# Shaping a minibinder for a flavin reductase like domain

The target is a flavin reductase like domain-containing protein.

Target sequence: MTGIQAAESAHADLKQHFQDAFGRVAATVGIIGVCDEHGDMHGMTATAISSLSNDPPSLIALLNHENQTFRTICERKRFSVNFLSAGSAGSEELAYQLSRPGQSKLIDTEHLDWPAGWPIPALRHATATLVCDLDDCIPQFTHRILVGRITHVRTSEGPANPLLYLQRRFQRLTA

Starting minibinder: MKEDTEEEVEKNVENGKDNPLGQEMWGRYLLHLFQSGKMSKEKVMELLERMNLDLAEEYEAKMQ

Folding the sequences together gives this model.
Amino acid sequence: MTGIQAAESAHADLKQHFQDAFGRVAATVGIIGVCDEHGDMHGMTATAISSLSNDPPSLIALLNHENQTFRTICERKRFSVNFLSAGSAGSEELAYQLSRPGQSKLIDTEHLDWPAGWPIPALRHATATLVCDLDDCIPQFTHRILVGRITHVRTSEGPANPLLYLQRRFQRLTA
Amino acid sequence: MKEDTEEEVEKNVENGKDNPLGQEMWGRYLLHLFQSGKMSKEKVMELLERMNLDLAEEYEAKMQ
């Protein structure tokens, strides 16, 4: 094995180990949504979303820039983060649709609510929806780091029932 | 649950009617509900007219 082949093999091993490790970390499934200038909602599925600060209320989301939804977010300067409920019919199908290349990124209006006084709609499948003004969009490697300042929040009534992603499968908390 | 769907649609139309993006979004959805048989022409026209009379006129032609 030449030195180049050994280095390439070690790099491939690292990528596999990376994927295996993160496959063991449960992630919440969210939809990042943006309303375009025509009133159509576009979305993408994301599992790398985290709170950032409480002062101001803020979050970060990591978007693969191969999906062009970030361009619309950067143009409109506003997006939603919709953490999906496992108990809502259609949550998994929507998450699958919005994660796949070649699938429509439009969110059908039947999935949407418009809360009073909100500038954009919320996803009715969500256990929590947070509307953000885009504070920053930072390119890094294959991704964009979105920093969002939260302006509106809606949480579902009753116990949280989050849709999760673990070992490459949609999961839910068991009773 | 069609009754819950109509009530939900009415609420969303009311909440979004003063936002041009809301008018576009709910106008297209109301037309879809008519075309799929889920809402009557009379009800759709009522809600469209609450939002935007010009939009209601445009969509009425599509509901023939």

Every structure and every effect on binding described here is a computational prediction, not a measurement.

## Step 1: N15S

Q: Would the binder's N15S variant bind less well than the starting design?

A: Yes, less well, by prediction. In the binder's first helix, N15 hydrogen-bonds to the backbone of target W114 and rests against W114, P115 and A116. Serine may be too short to do the same, though the variant has no reliable pose to check. The starting design remains the current lead.

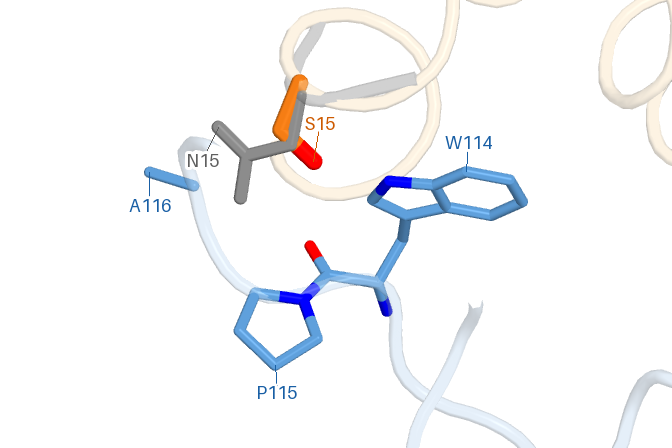
N15S beside target W114, P115 and A116, with the old side chain gray, the new one orange and target residues blue. These views use one predicted model apiece and draw its polar contacts as dashes; the text follows the consensus of the predictions, so the two can differ.

## Step 2: G22L

Q: What does G22L do to affinity for the target?

A: It lowers predicted affinity. G22, in the binder's second helix, only grazes target W114. The leucine variant cannot be placed with confidence, perhaps because there is little room here for a side chain.

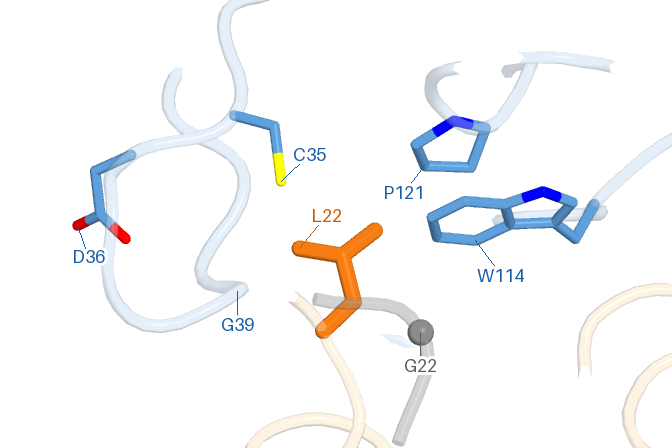
G22L with target C35, W114 and P121.

## Step 3: N15Y

Q: With N15Y, is binding tightened or loosened?

A: Loosened, as modelled, and no dependable pose emerges. Since both small serine and bulky tyrosine fall short, asparagine's amide probably has the reach and shape to suit the backbone of target W114.

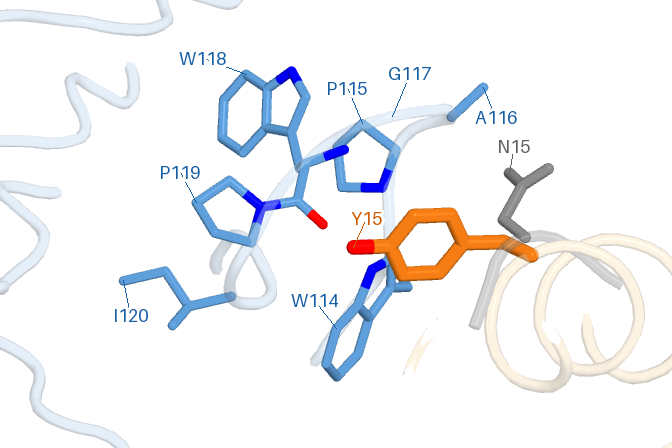
N15Y with the target loop from W114 to I120.

## Step 4: L21F

Q: Does L21F make the binder less sticky toward the target?

A: Yes, it is predicted to be less sticky. L21, in the second helix, lies against target C35, E37 and G39. With phenylalanine the placement is uncertain, and a rigid ring may fit this patch less well than leucine does.

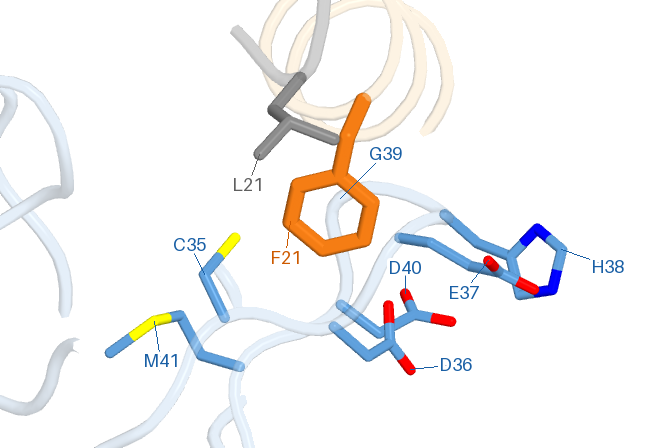
L21F with target C35, E37 and G39.

## Step 5: N15H and N19M

Q: Would you expect N15H with N19M to destabilise the complex?

A: Yes, the complex is expected to be less stable. Binder N15 and the loop residue N19 both contact target W114, and replacing them leaves no convincing pose. The earlier results cast suspicion on N15H, but the two effects cannot be separated.

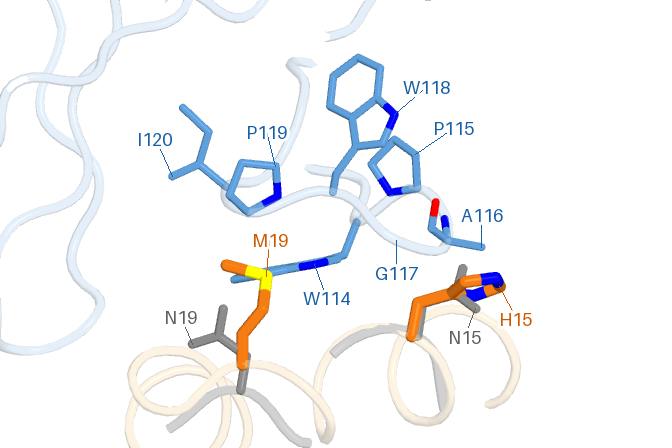
N15H and N19M with target W114, P115, A116 and P119.

## Step 6: D4K

Q: Would the D4K variant bind less well than the current lead?

A: No, it is predicted to bind far better. D4, in the binder's N-terminal loop, has no lasting partner. K4 forms a salt bridge with target D113, hydrogen-bonds to the backbone of L112, and meets E110 through both packing and a hydrogen bond from its own backbone. Swapping negative for positive plausibly suits this acidic stretch, despite target R124 nearby.

Elsewhere, binder K2 gains a backbone hydrogen bond to target R124, binder W26 reaches target W114, and binder Y29 hydrogen-bonds to target E110, while binder M25 leaves target T109. D4K is carried forward.

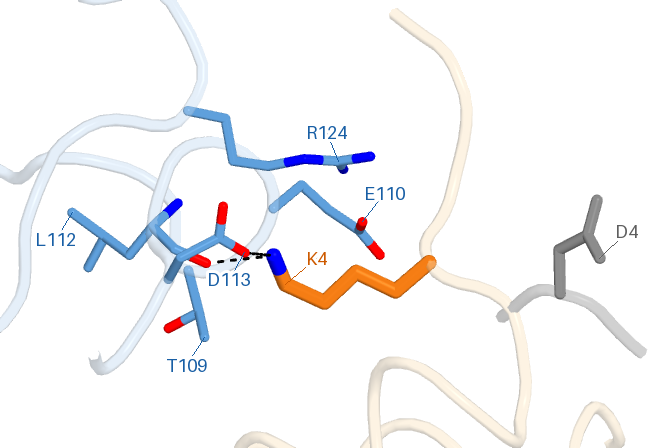
D4K with target E110, L112, D113 and R124.

## Step 7: N12A

Q: What happens to affinity with N12A?

A: Computed affinity falls sharply. N12, in the first helix, sits against target D113 and hydrogen-bonds to the backbone of W114. Alanine's methyl group cannot make that bond, which may be why no trustworthy pose appears.

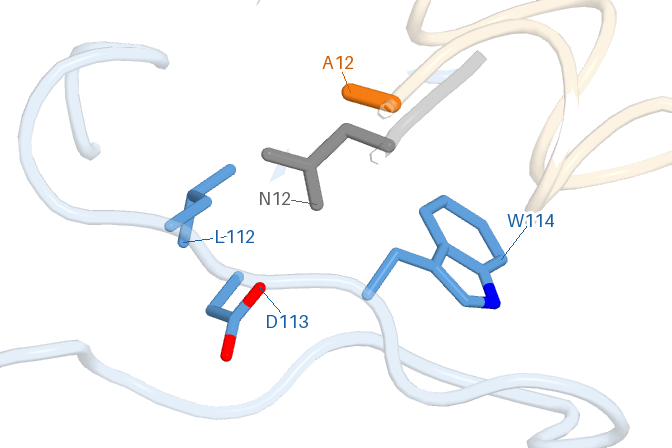
N12A with target L112, D113 and W114.

## Step 8: E3P

Q: Does E3P tighten or loosen binding?

A: It tightens predicted binding. E3, in the N-terminal loop, leans on target E110, whereas P3 just brushes E110 and R124. The benefit may come from removing a negative charge beside another, or from stiffening the loop. E3P joins D4K in the current lead.

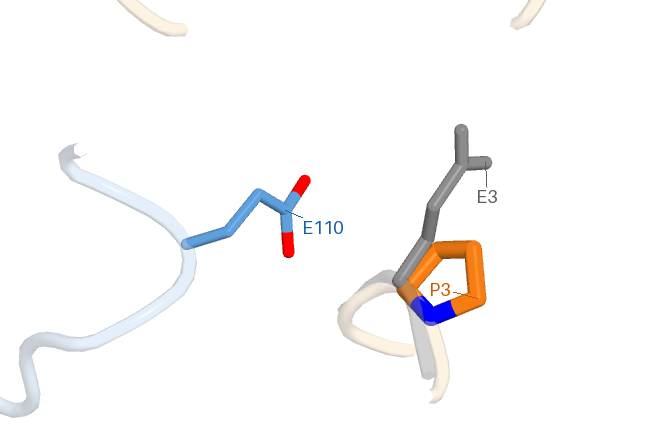
E3P with target E110.

## Step 9: K4D and M25A

Q: With K4D and M25A, does the binder become less sticky?

A: Yes, far less sticky in the prediction, with no well-defined pose. K4D undoes the favorable mutation of step 6. M25A trims a second-helix side chain that nestles against target L112, W114 and P121. Losing that hydrophobic contact may add to the cost, but M25A is not tested alone.

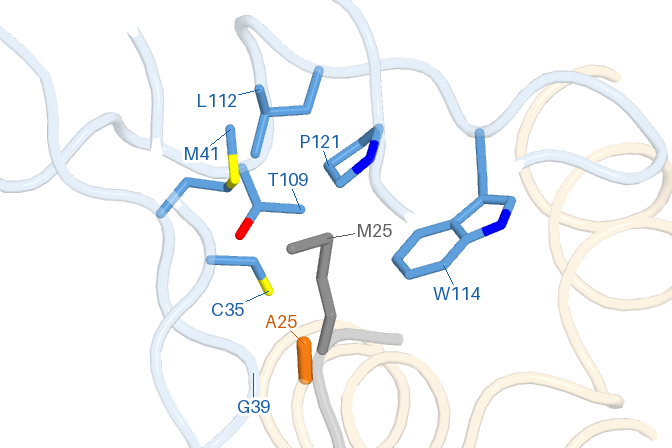
M25A with target L112, W114 and P121.

## Step 10: N15M and Y29N

Q: Are N15M and Y29N together likely to destabilise the complex?

A: Yes, modelled stability drops greatly, and the pose becomes unreliable. Methionine lacks the amide that links binder N15 to the backbone of target W114. Y29N removes a second-helix tyrosine that lies on target T109 and E110 and hydrogen-bonds to E110. Either loss, or both, could be responsible.

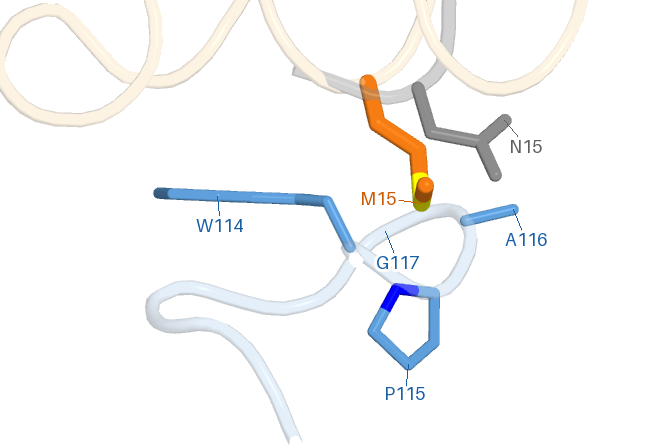
N15M with target W114, P115 and A116.

## Step 11: G16W

Q: Would the G16W variant bind less well than the current lead?

A: Yes, far less well, by prediction. G16, in the first helix, makes only glancing contact with target W114. The tryptophan variant finds no clear placement, suggesting that its large ring crowds the interface.

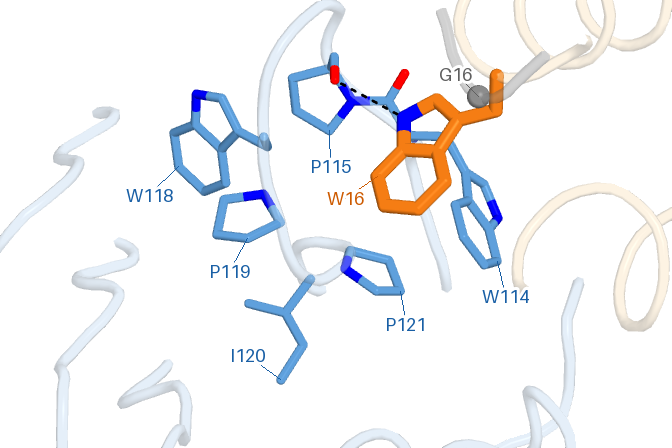
G16W with target W114, P119 and P121.

## Step 12: K4H and R28L

Q: What do K4H and R28L do to affinity?

A: They lower predicted affinity greatly. Binder H4 still contacts target E110 and L112 and leans on R124, but a hydrogen bond replaces the salt bridge to D113. In the second helix, leucine gives up R28's salt bridge with target D40 and its bonds to the H38 and G39 backbones.

Contacts also shift at binder M1 and N12, and binder Y29 loses its bond to target E110. The lost salt bridges are a plausible cause, though neither mutation is isolated.

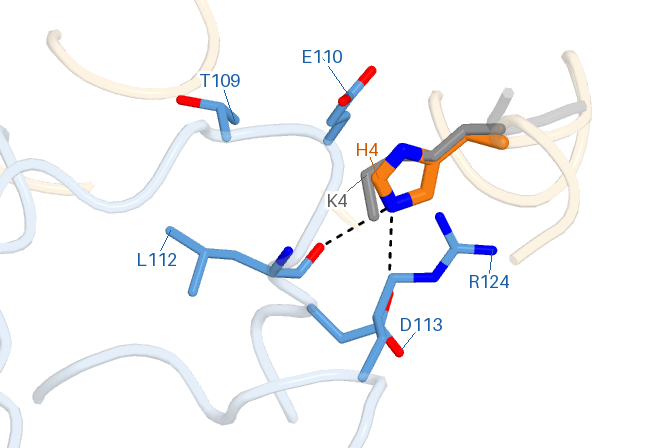
K4H with target E110, L112, D113 and R124.

## Step 13: G16Y

Q: With G16Y, is binding tightened or loosened?

A: Greatly loosened, as modelled. Tyrosine presses against target W114, which glycine hardly reaches, but packing is lost between binder N12 and target D113 and between binder W26 and target W114. As with G16W, bulk here seems to disturb the surrounding fit.

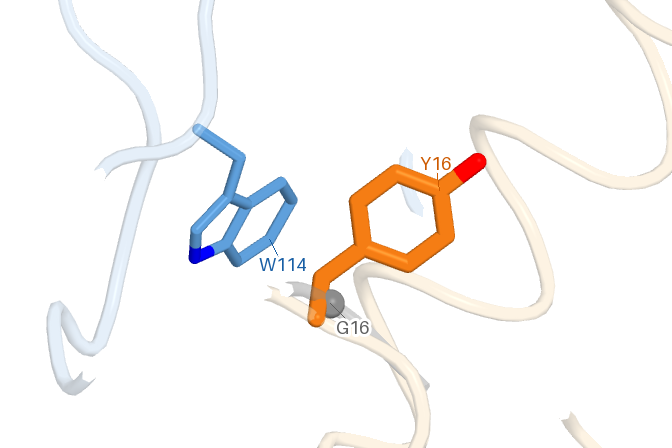
G16Y with target W114.

## Step 14: M1Y

Q: Does M1Y leave the binder less sticky?

A: No, it is predicted to be about equally sticky. The binder's N-terminal M1 touches target E110, H111 and H125, and tyrosine keeps the latter two, apparently an adequate substitute. The current lead keeps methionine.

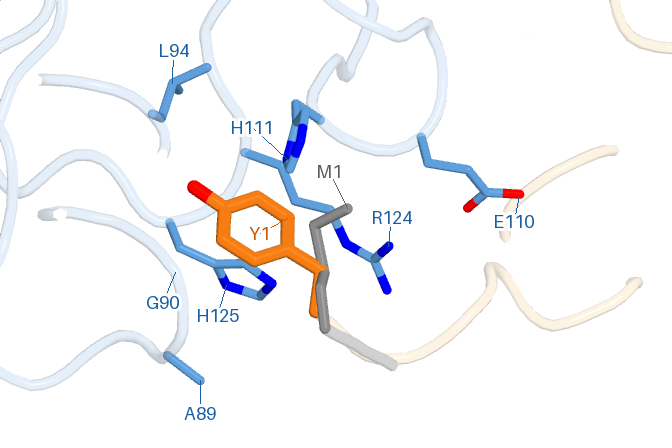
M1Y with target E110, H111 and H125.

## Step 15: E24K and H32R

Q: Would you expect E24K with H32R to destabilise the complex?

A: No, the complex is predicted to be stabilised. In the second helix, E24 only skims target H38 and G39, while K24 rests on H38 and hydrogen-bonds to the backbone of target E37. Binder H32 has no consistent contact, while R32 forms a salt bridge with target D108. Both put positive charge near acidic residues, so either may help. The pair is carried forward.

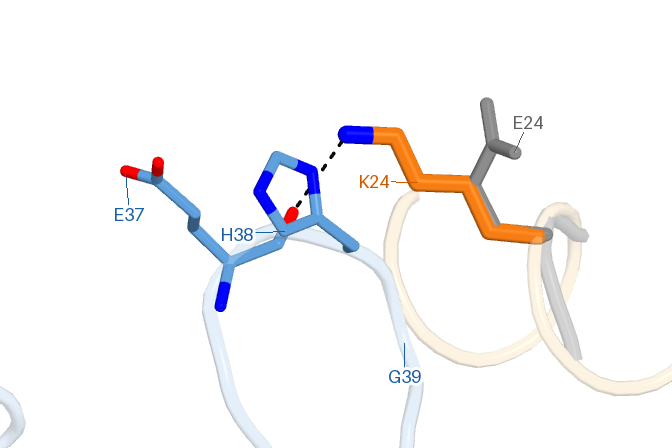
E24K with target E37, H38 and G39.

## Step 16: M1Y

Q: Would M1Y, made in this new lead, bind less well?

A: No, about as well, by prediction. This time tyrosine keeps target E110 and H111 and lets go of H125, suggesting that the exact packing here matters little. Methionine again stays.

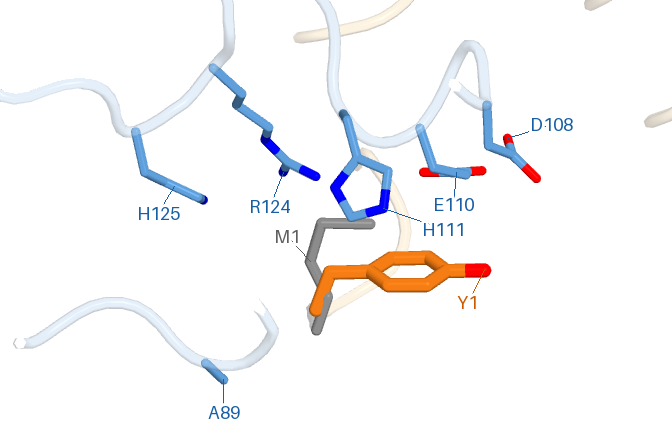
M1Y with target D108, E110, H111 and H125.

## Step 17: Y29R

Q: What does Y29R do to affinity?

A: It lowers computed affinity steeply. Arginine still lies against target T109 and E110, but hydrogen-bonds to T109 instead of E110. Binder M1 also loses target E110 and H111, and binder K2 loses its bond to target R124. Tyrosine may help position the target loop for the binder's N-terminus, a role that positive charge does not appear to fill.

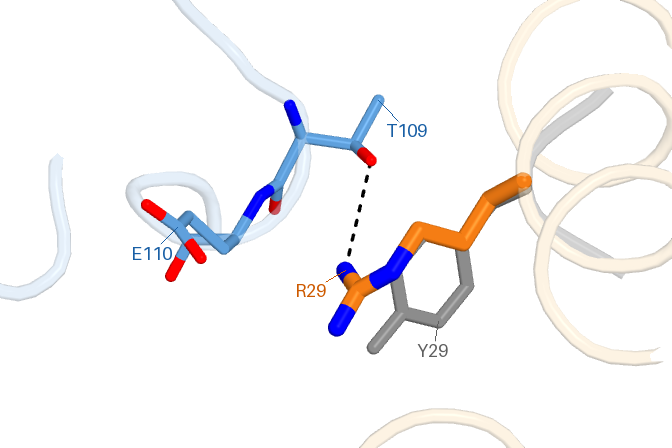
Y29R with target T109 and E110.

## Step 18: R28K

Q: Does R28K tighten or loosen binding?

A: Seemingly neither, in the model. Lysine loses the hydrogen bond to the backbone of target G39 but keeps the one to H38 and the salt bridge with D40. Preserving the charge is probably what counts. The current lead retains arginine.

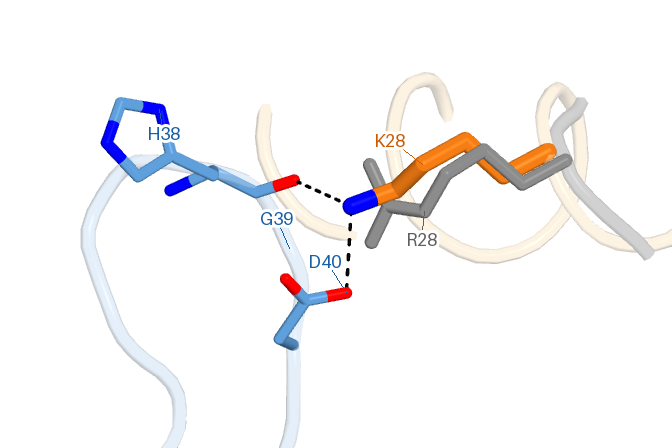
R28K with target H38, G39 and D40.

## Step 19: M25L

Q: With M25L, does the binder become less sticky?

A: No, predicted stickiness is about the same. Leucine stays against target L112 and W114 and trades P121 for T109, so a similarly sized hydrophobic side chain seems to serve. M25L is not carried forward.

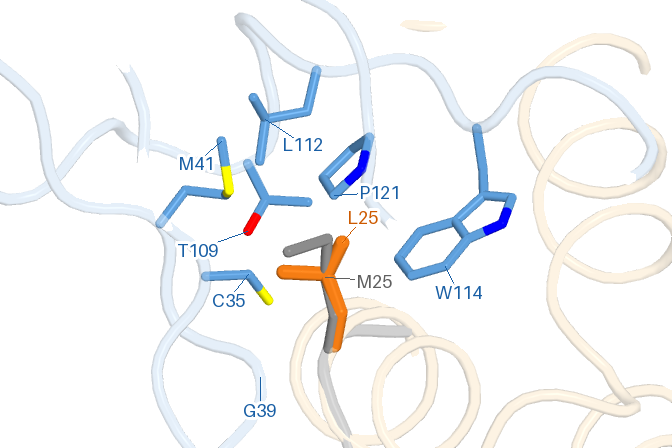
M25L with target T109, L112, W114 and P121.

## The best design

The best design carries E3P, D4K, E24K and H32R. It has a confidently modelled interface and is predicted to bind far better than the start.

Final sequence: MKPKTEEEVEKNVENGKDNPLGQKMWGRYLLRLFQSGKMSKEKVMELLERMNLDLAEEYEAKMQ

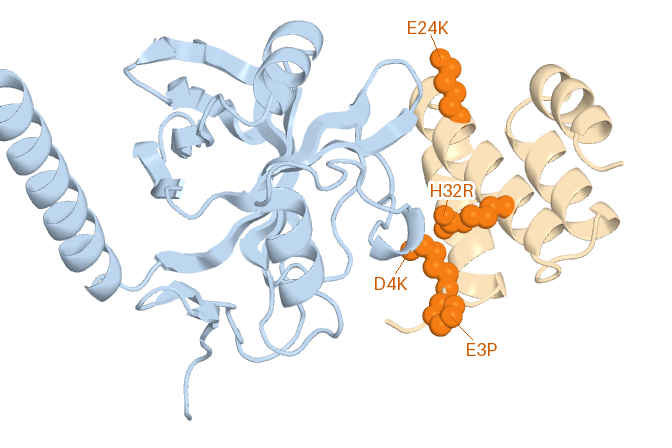
The final complex, with the target pale blue, the binder pale orange and side chains that differ from the start as orange spheres.

## What this target wants from a binder

The predictions favor positive side chains facing the target's acidic residues. The clearest case is lysine at binder position 4, opposite target D113. Arginine or lysine at 28 pairs with target D40, and binder K24 and R32 are favored together, near target E37 and D108. Proline is preferred to glutamate at binder position 3.

Around target W114, the predictions favor asparagines at binder positions 12 and 15 to bond with its backbone, and methionine or leucine at 25 for hydrophobic packing. They also favor keeping leucine at 21, against target C35, and tyrosine at 29, against target T109 and E110. Binder position 1 accepts methionine or tyrosine.

They argue against bulk at the binder's glycines 16 and 22, phenylalanine at 21, aspartate at 4 and arginine at 29. Added charge or contact appears to help only when the surrounding fit survives.